The target is the AbiEi antitoxin C-terminal domain-containing protein from Tersicoccus.

Target sequence: MTTVPLLRPGRPFRAEELTIMTRDGVLRRVIQDVYTAIGMPETIALRALALDALLDPVHRRRALVCRATAAWLHLGGAPPPVLDLLVDARRRAKGAAAGLRVHETVCTGIEAAVIAGVLTTTLPQTALDLAQHGGAEDLPVLEATVRAMTAGDRDRLREALAAMPRRPGRCVAVGRLRELLC

Starting binder sequence: MSEEEEEEIEEEEEKLKELESHRLAYEAIRKAAKNQGLEGNKRINKLLKRMMRYTKEELAEIAKRRAKR

All structures and effects described here were computed from models of the binding interface, not measured.

In the first trial, L24->E was predicted to destabilize the complex. The leucine, in the binder's first helix, had rested against T3, V4 and P5 in the target's N-terminal loop. Glutamate formed hydrogen bonds to T3 and the V4 backbone but no longer packed against V4, and the salt bridge from binder K17 to target D52 disappeared. The polar bonds apparently did not repay the loss of nonpolar contact. The starting design remained the current lead.

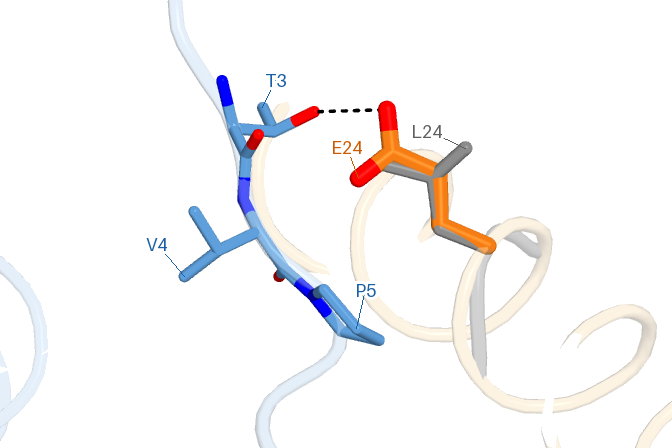
L24->E beside target T3, V4 and P5, with the old side chain in gray, the new one in orange and target residues in blue. These views use one predicted model apiece and draw its polar contacts as dashes; some don't hold up in repeat predictions, and the text doesn't count them.

The second trial combined A32->V + A33->R + M52->K, and predicted binding was stronger. In the first helix, A32 had touched target V26, whereas the larger valine reached target I38. Binder I44 also gained contact with V26. Neither R33 nor K52 engaged the target steadily, and the residues they replaced had made little or no contact. Better hydrophobic packing was a plausible cause, although no mutation was tested alone. All three were carried into the current lead.

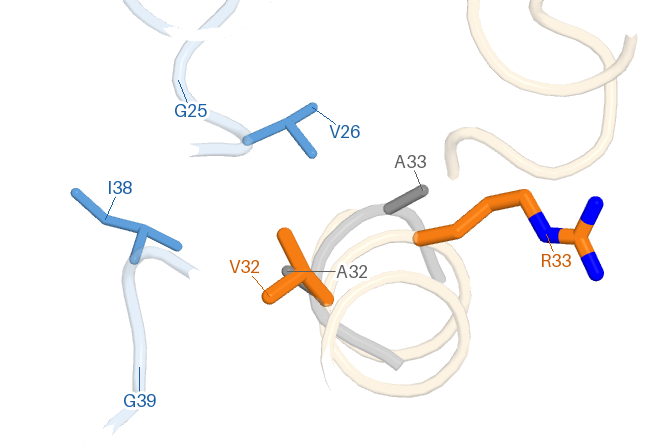
A32->V + A33->R near target G25, V26, I38 and G39.

With K15->R in the third trial, predicted binding was essentially unchanged. The lysine in the first helix had lain near the like charge of target R11. Arginine kept the positive charge and made no steady contact, so it offered no new attraction. It was not retained.

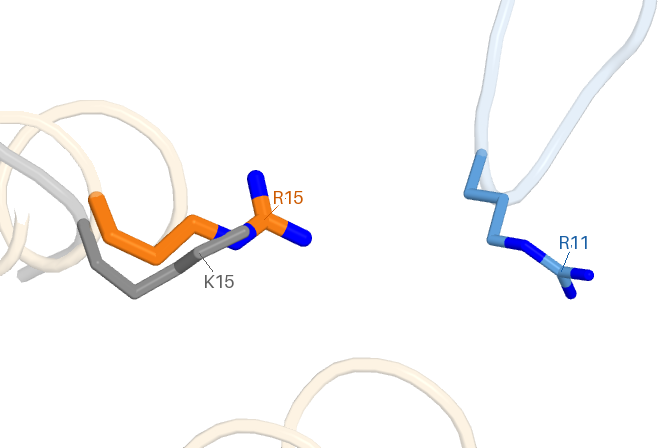
K15->R near target R11.

The fourth trial, S21->P, weakened predicted binding. This serine in the first helix had hydrogen-bonded to the backbone of target V4 and L6. Proline touched T3 and L6 and had a backbone hydrogen bond with L6, but it lacked the hydroxyl and tends to strain a helix. Binder A28 gained contact with target P5, while K17 lost its bridge to target D52. The serine was kept, probably being better suited to the loop's exposed backbone.

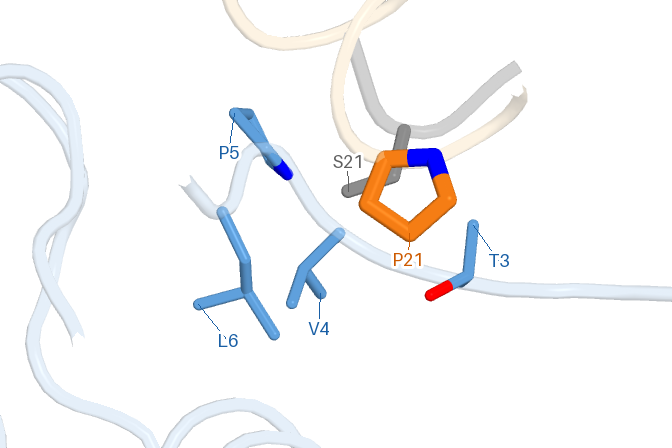
S21->P against target T3, V4, P5 and L6.

Y54->H, in the fifth trial, had no appreciable effect on the predicted stability of the complex. Like tyrosine, histidine lay against target R11 and P12 from the binder's second helix, suggesting that either flat ring could cover this surface. The current lead kept tyrosine.

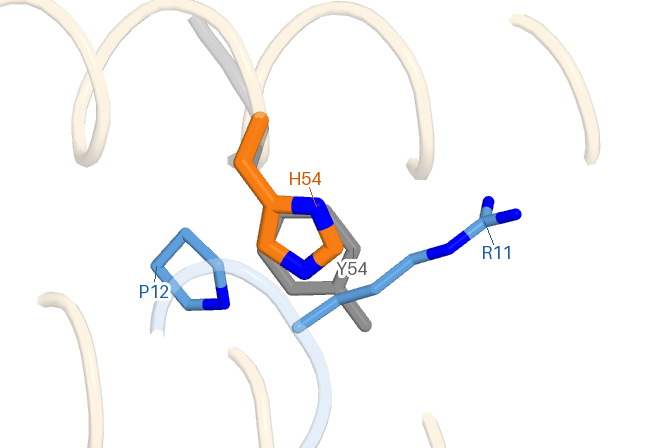
Y54->H beside target R11 and P12.

Predicted binding was weaker in the sixth trial, with L24->F. Phenylalanine preserved leucine's contacts with target T3 and P5 but lost V4, although binder A28 came against P5. Hydrophobicity alone thus seemed insufficient, and the rigid ring probably followed the loop less closely than a branched chain. Leucine stayed.

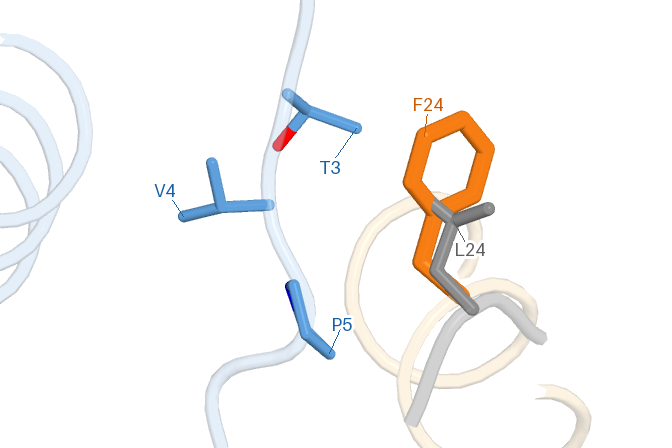
L24->F against target T3, V4 and P5.

The seventh trial, K17->H + R50->A + Y54->E, was predicted to destabilize the complex. K17 had touched target M1 and formed a salt bridge with D52, whereas histidine only grazed M1 and T3. In the second helix, alanine gave up R50's hydrogen bond to the target P12 backbone, its packing against F13 and its salt bridge with E17. Glutamate at 54 exchanged the ring's packing for a salt bridge to target R11. Added contacts from binder H22, I29 and V32 evidently did not compensate. The cost could not be assigned to any one mutation, and none was kept.

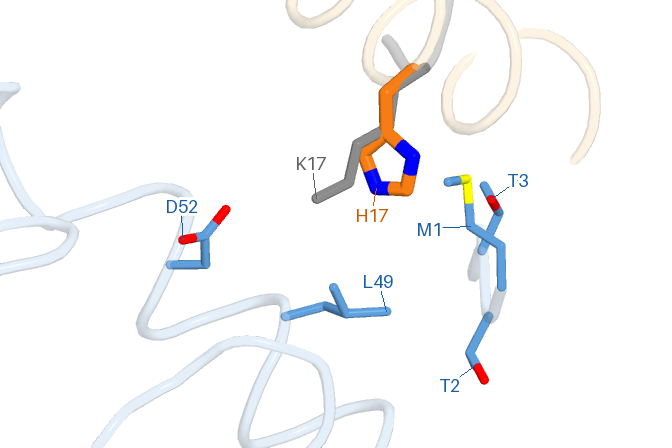
K17->H near target M1, T2, T3, L49 and D52.

In the eighth trial, A28->I gave weaker predicted binding. The alanine in the first helix had only brushed target A37, while isoleucine reached P5, A37, G39 and M40. The wider contact did not explain the result, though the bulky side chain may have crowded a close approach. Alanine was retained.

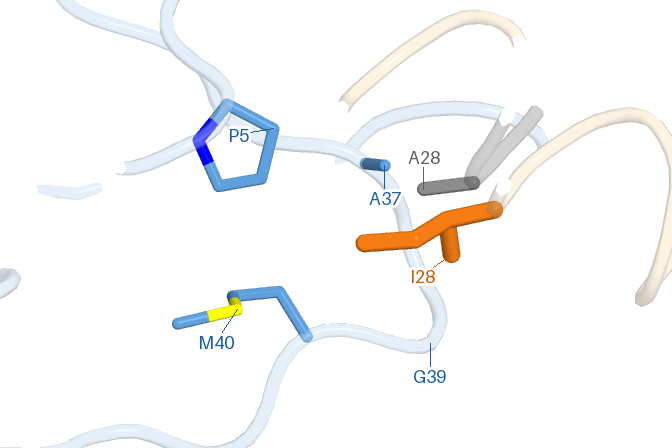
A28->I among target P5, A37, G39 and M40.

The ninth trial introduced A25->L, which was predicted to make the complex less stable. One helical turn from position 28, alanine had fitted against target P5 and L7. Leucine kept these contacts and added T36 and A37. Again, touching more residues did not help, possibly because there was little room between helix and target. The mutation was dropped.

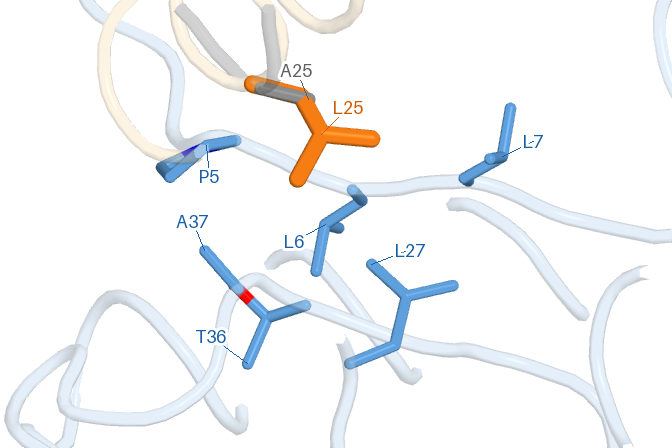
A25->L among target P5, L6, L7, L27, T36 and A37.

R50->Q lowered the predicted affinity in the tenth trial. Glutamine preserved the hydrogen bond to the target P12 backbone and lay against P12 and F13, and binder L47 gained contact with target E17. Being neutral, however, glutamine could not replace arginine's salt bridge to E17. This pointed to the charge as important, consistent with the earlier variant containing R50->A. Arginine remained.

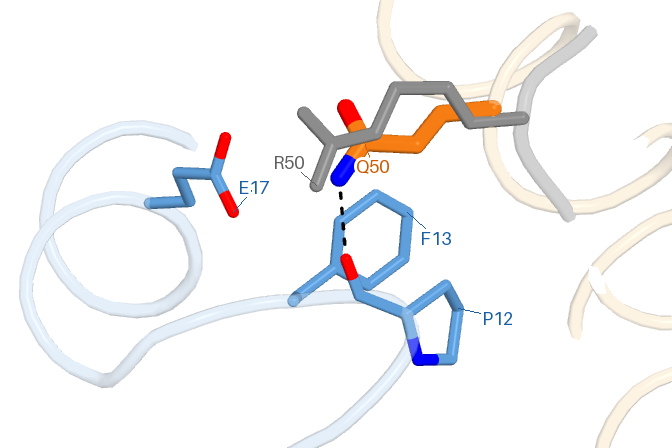
R50->Q beside target P12, F13 and E17.

For the eleventh trial, S21->M + A25->R + V32->M, predicted binding was far weaker. The model could not place the binder reliably, so no new contacts could be read. The mutations removed the serine that bonded to the target backbone, the alanine against target P5 and L7, and the valine against I38. Longer side chains along one helical face may have obstructed docking, but their separate effects were unknown. The current lead was unchanged.

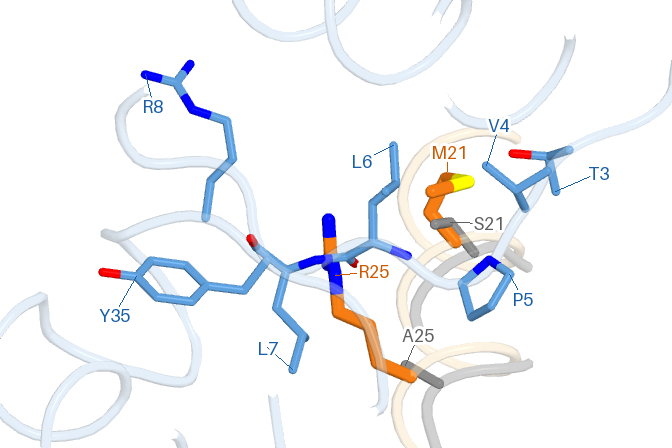
S21->M + A25->R laid onto the earlier design's pose, near target T3 through R8 and Y35.

The twelfth trial, L24->N, was predicted to destabilize the complex severely. Asparagine hydrogen-bonded to target T3, including its backbone, and still touched P5, but it lost V4. The bridge from binder K17 to target D52 also vanished. Glutamate, phenylalanine and asparagine had all surrendered side-chain packing against V4, suggesting that leucine's shape and nonpolar surface mattered together. Leucine was kept.

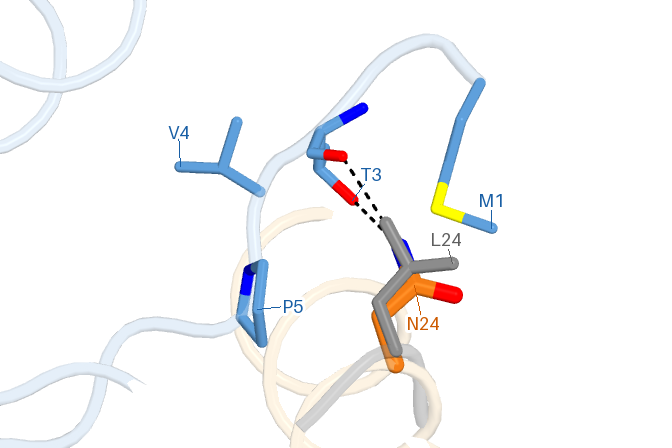
L24->N beside target M1, T3, V4 and P5.

In the thirteenth trial, M51->L was predicted to stabilize the complex. Methionine in the second helix had contacted target F13, and leucine covered P12 as well. Binder A28 also met target P5, although that had happened in weaker variants too. The branched, less flexible side chain probably fitted the proline and aromatic rings more snugly. This variant became the current lead.

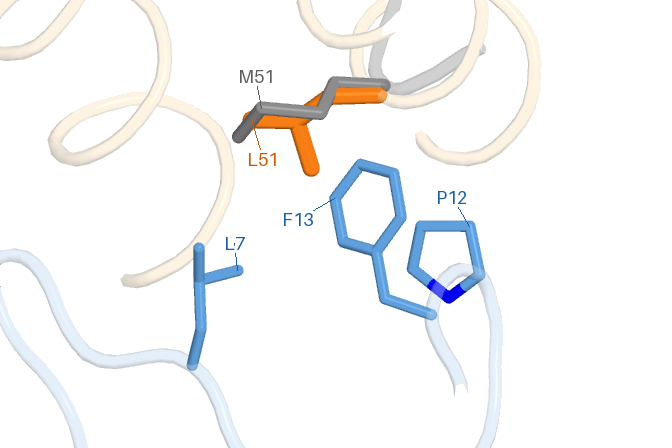
M51->L near target L7, P12 and F13.

L51->V, in the fourteenth trial, weakened predicted binding. Valine touched the same target residues, P12 and F13, so the contacts alone gave no explanation. Its shorter reach or lower helix propensity may have been responsible. The current lead retained leucine.

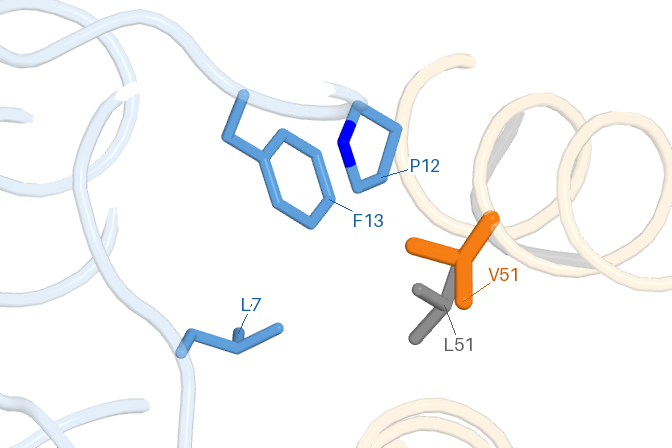
L51->V near target L7, P12 and F13.

Predicted binding was stronger with L47->N in the fifteenth trial. Asparagine, in the second helix, lay against target F13 and M21 just as leucine had. Elsewhere, binder V32 gained contact with target V26, binder I44 met target D24, and binder R43 was no longer close to the like charge of target R23. A polar residue was not an obvious match for these nonpolar neighbors, so the benefit may have come from a small adjustment in how the helices sat. The mutation was carried forward.

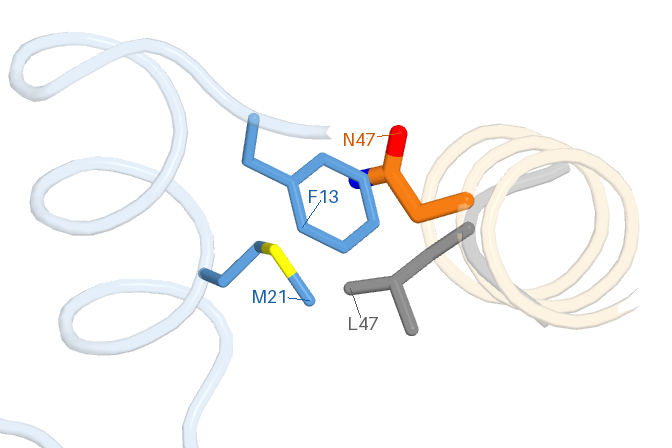
L47->N against target F13 and M21.

The best design overall carried A32->V + A33->R + L47->N + M51->L + M52->K. Its interface was modelled with confidence, and its predicted binding was far stronger than that of the starting design.

Final binder sequence: MSEEEEEEIEEEEEKLKELESHRLAYEAIRKVRKNQGLEGNKRINKNLKRLKRYTKEELAEIAKRRAKR

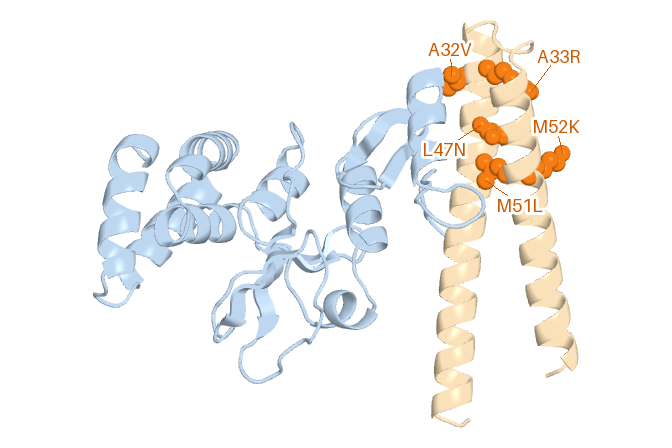
The final complex, with the target in pale blue, the binder in pale orange and side chains that differ from the start as orange spheres.

Against this target, the predictions favored a first helix fitted closely to the N-terminal loop: serine at binder position 21 to bond with the backbone, leucine at 24 to cover T3 through P5, and small alanines at 25 and 28. Valine at 32, introduced with other mutations, extended the nonpolar contact to target I38. In the second helix, they favored arginine at 50 opposite target E17, leucine at 51 against P12 and F13, and asparagine over leucine at 47, while either tyrosine or histidine served at 54. Salt bridges from binder E14, K17 and R43 to target R60, D52 and D24, respectively, accompanied this packing, though none was tested in isolation. The predictions disfavored proline at 21, polar or aromatic replacements at 24, added bulk at 25 or 28, loss of the charge at 50 and shortening to valine at 51.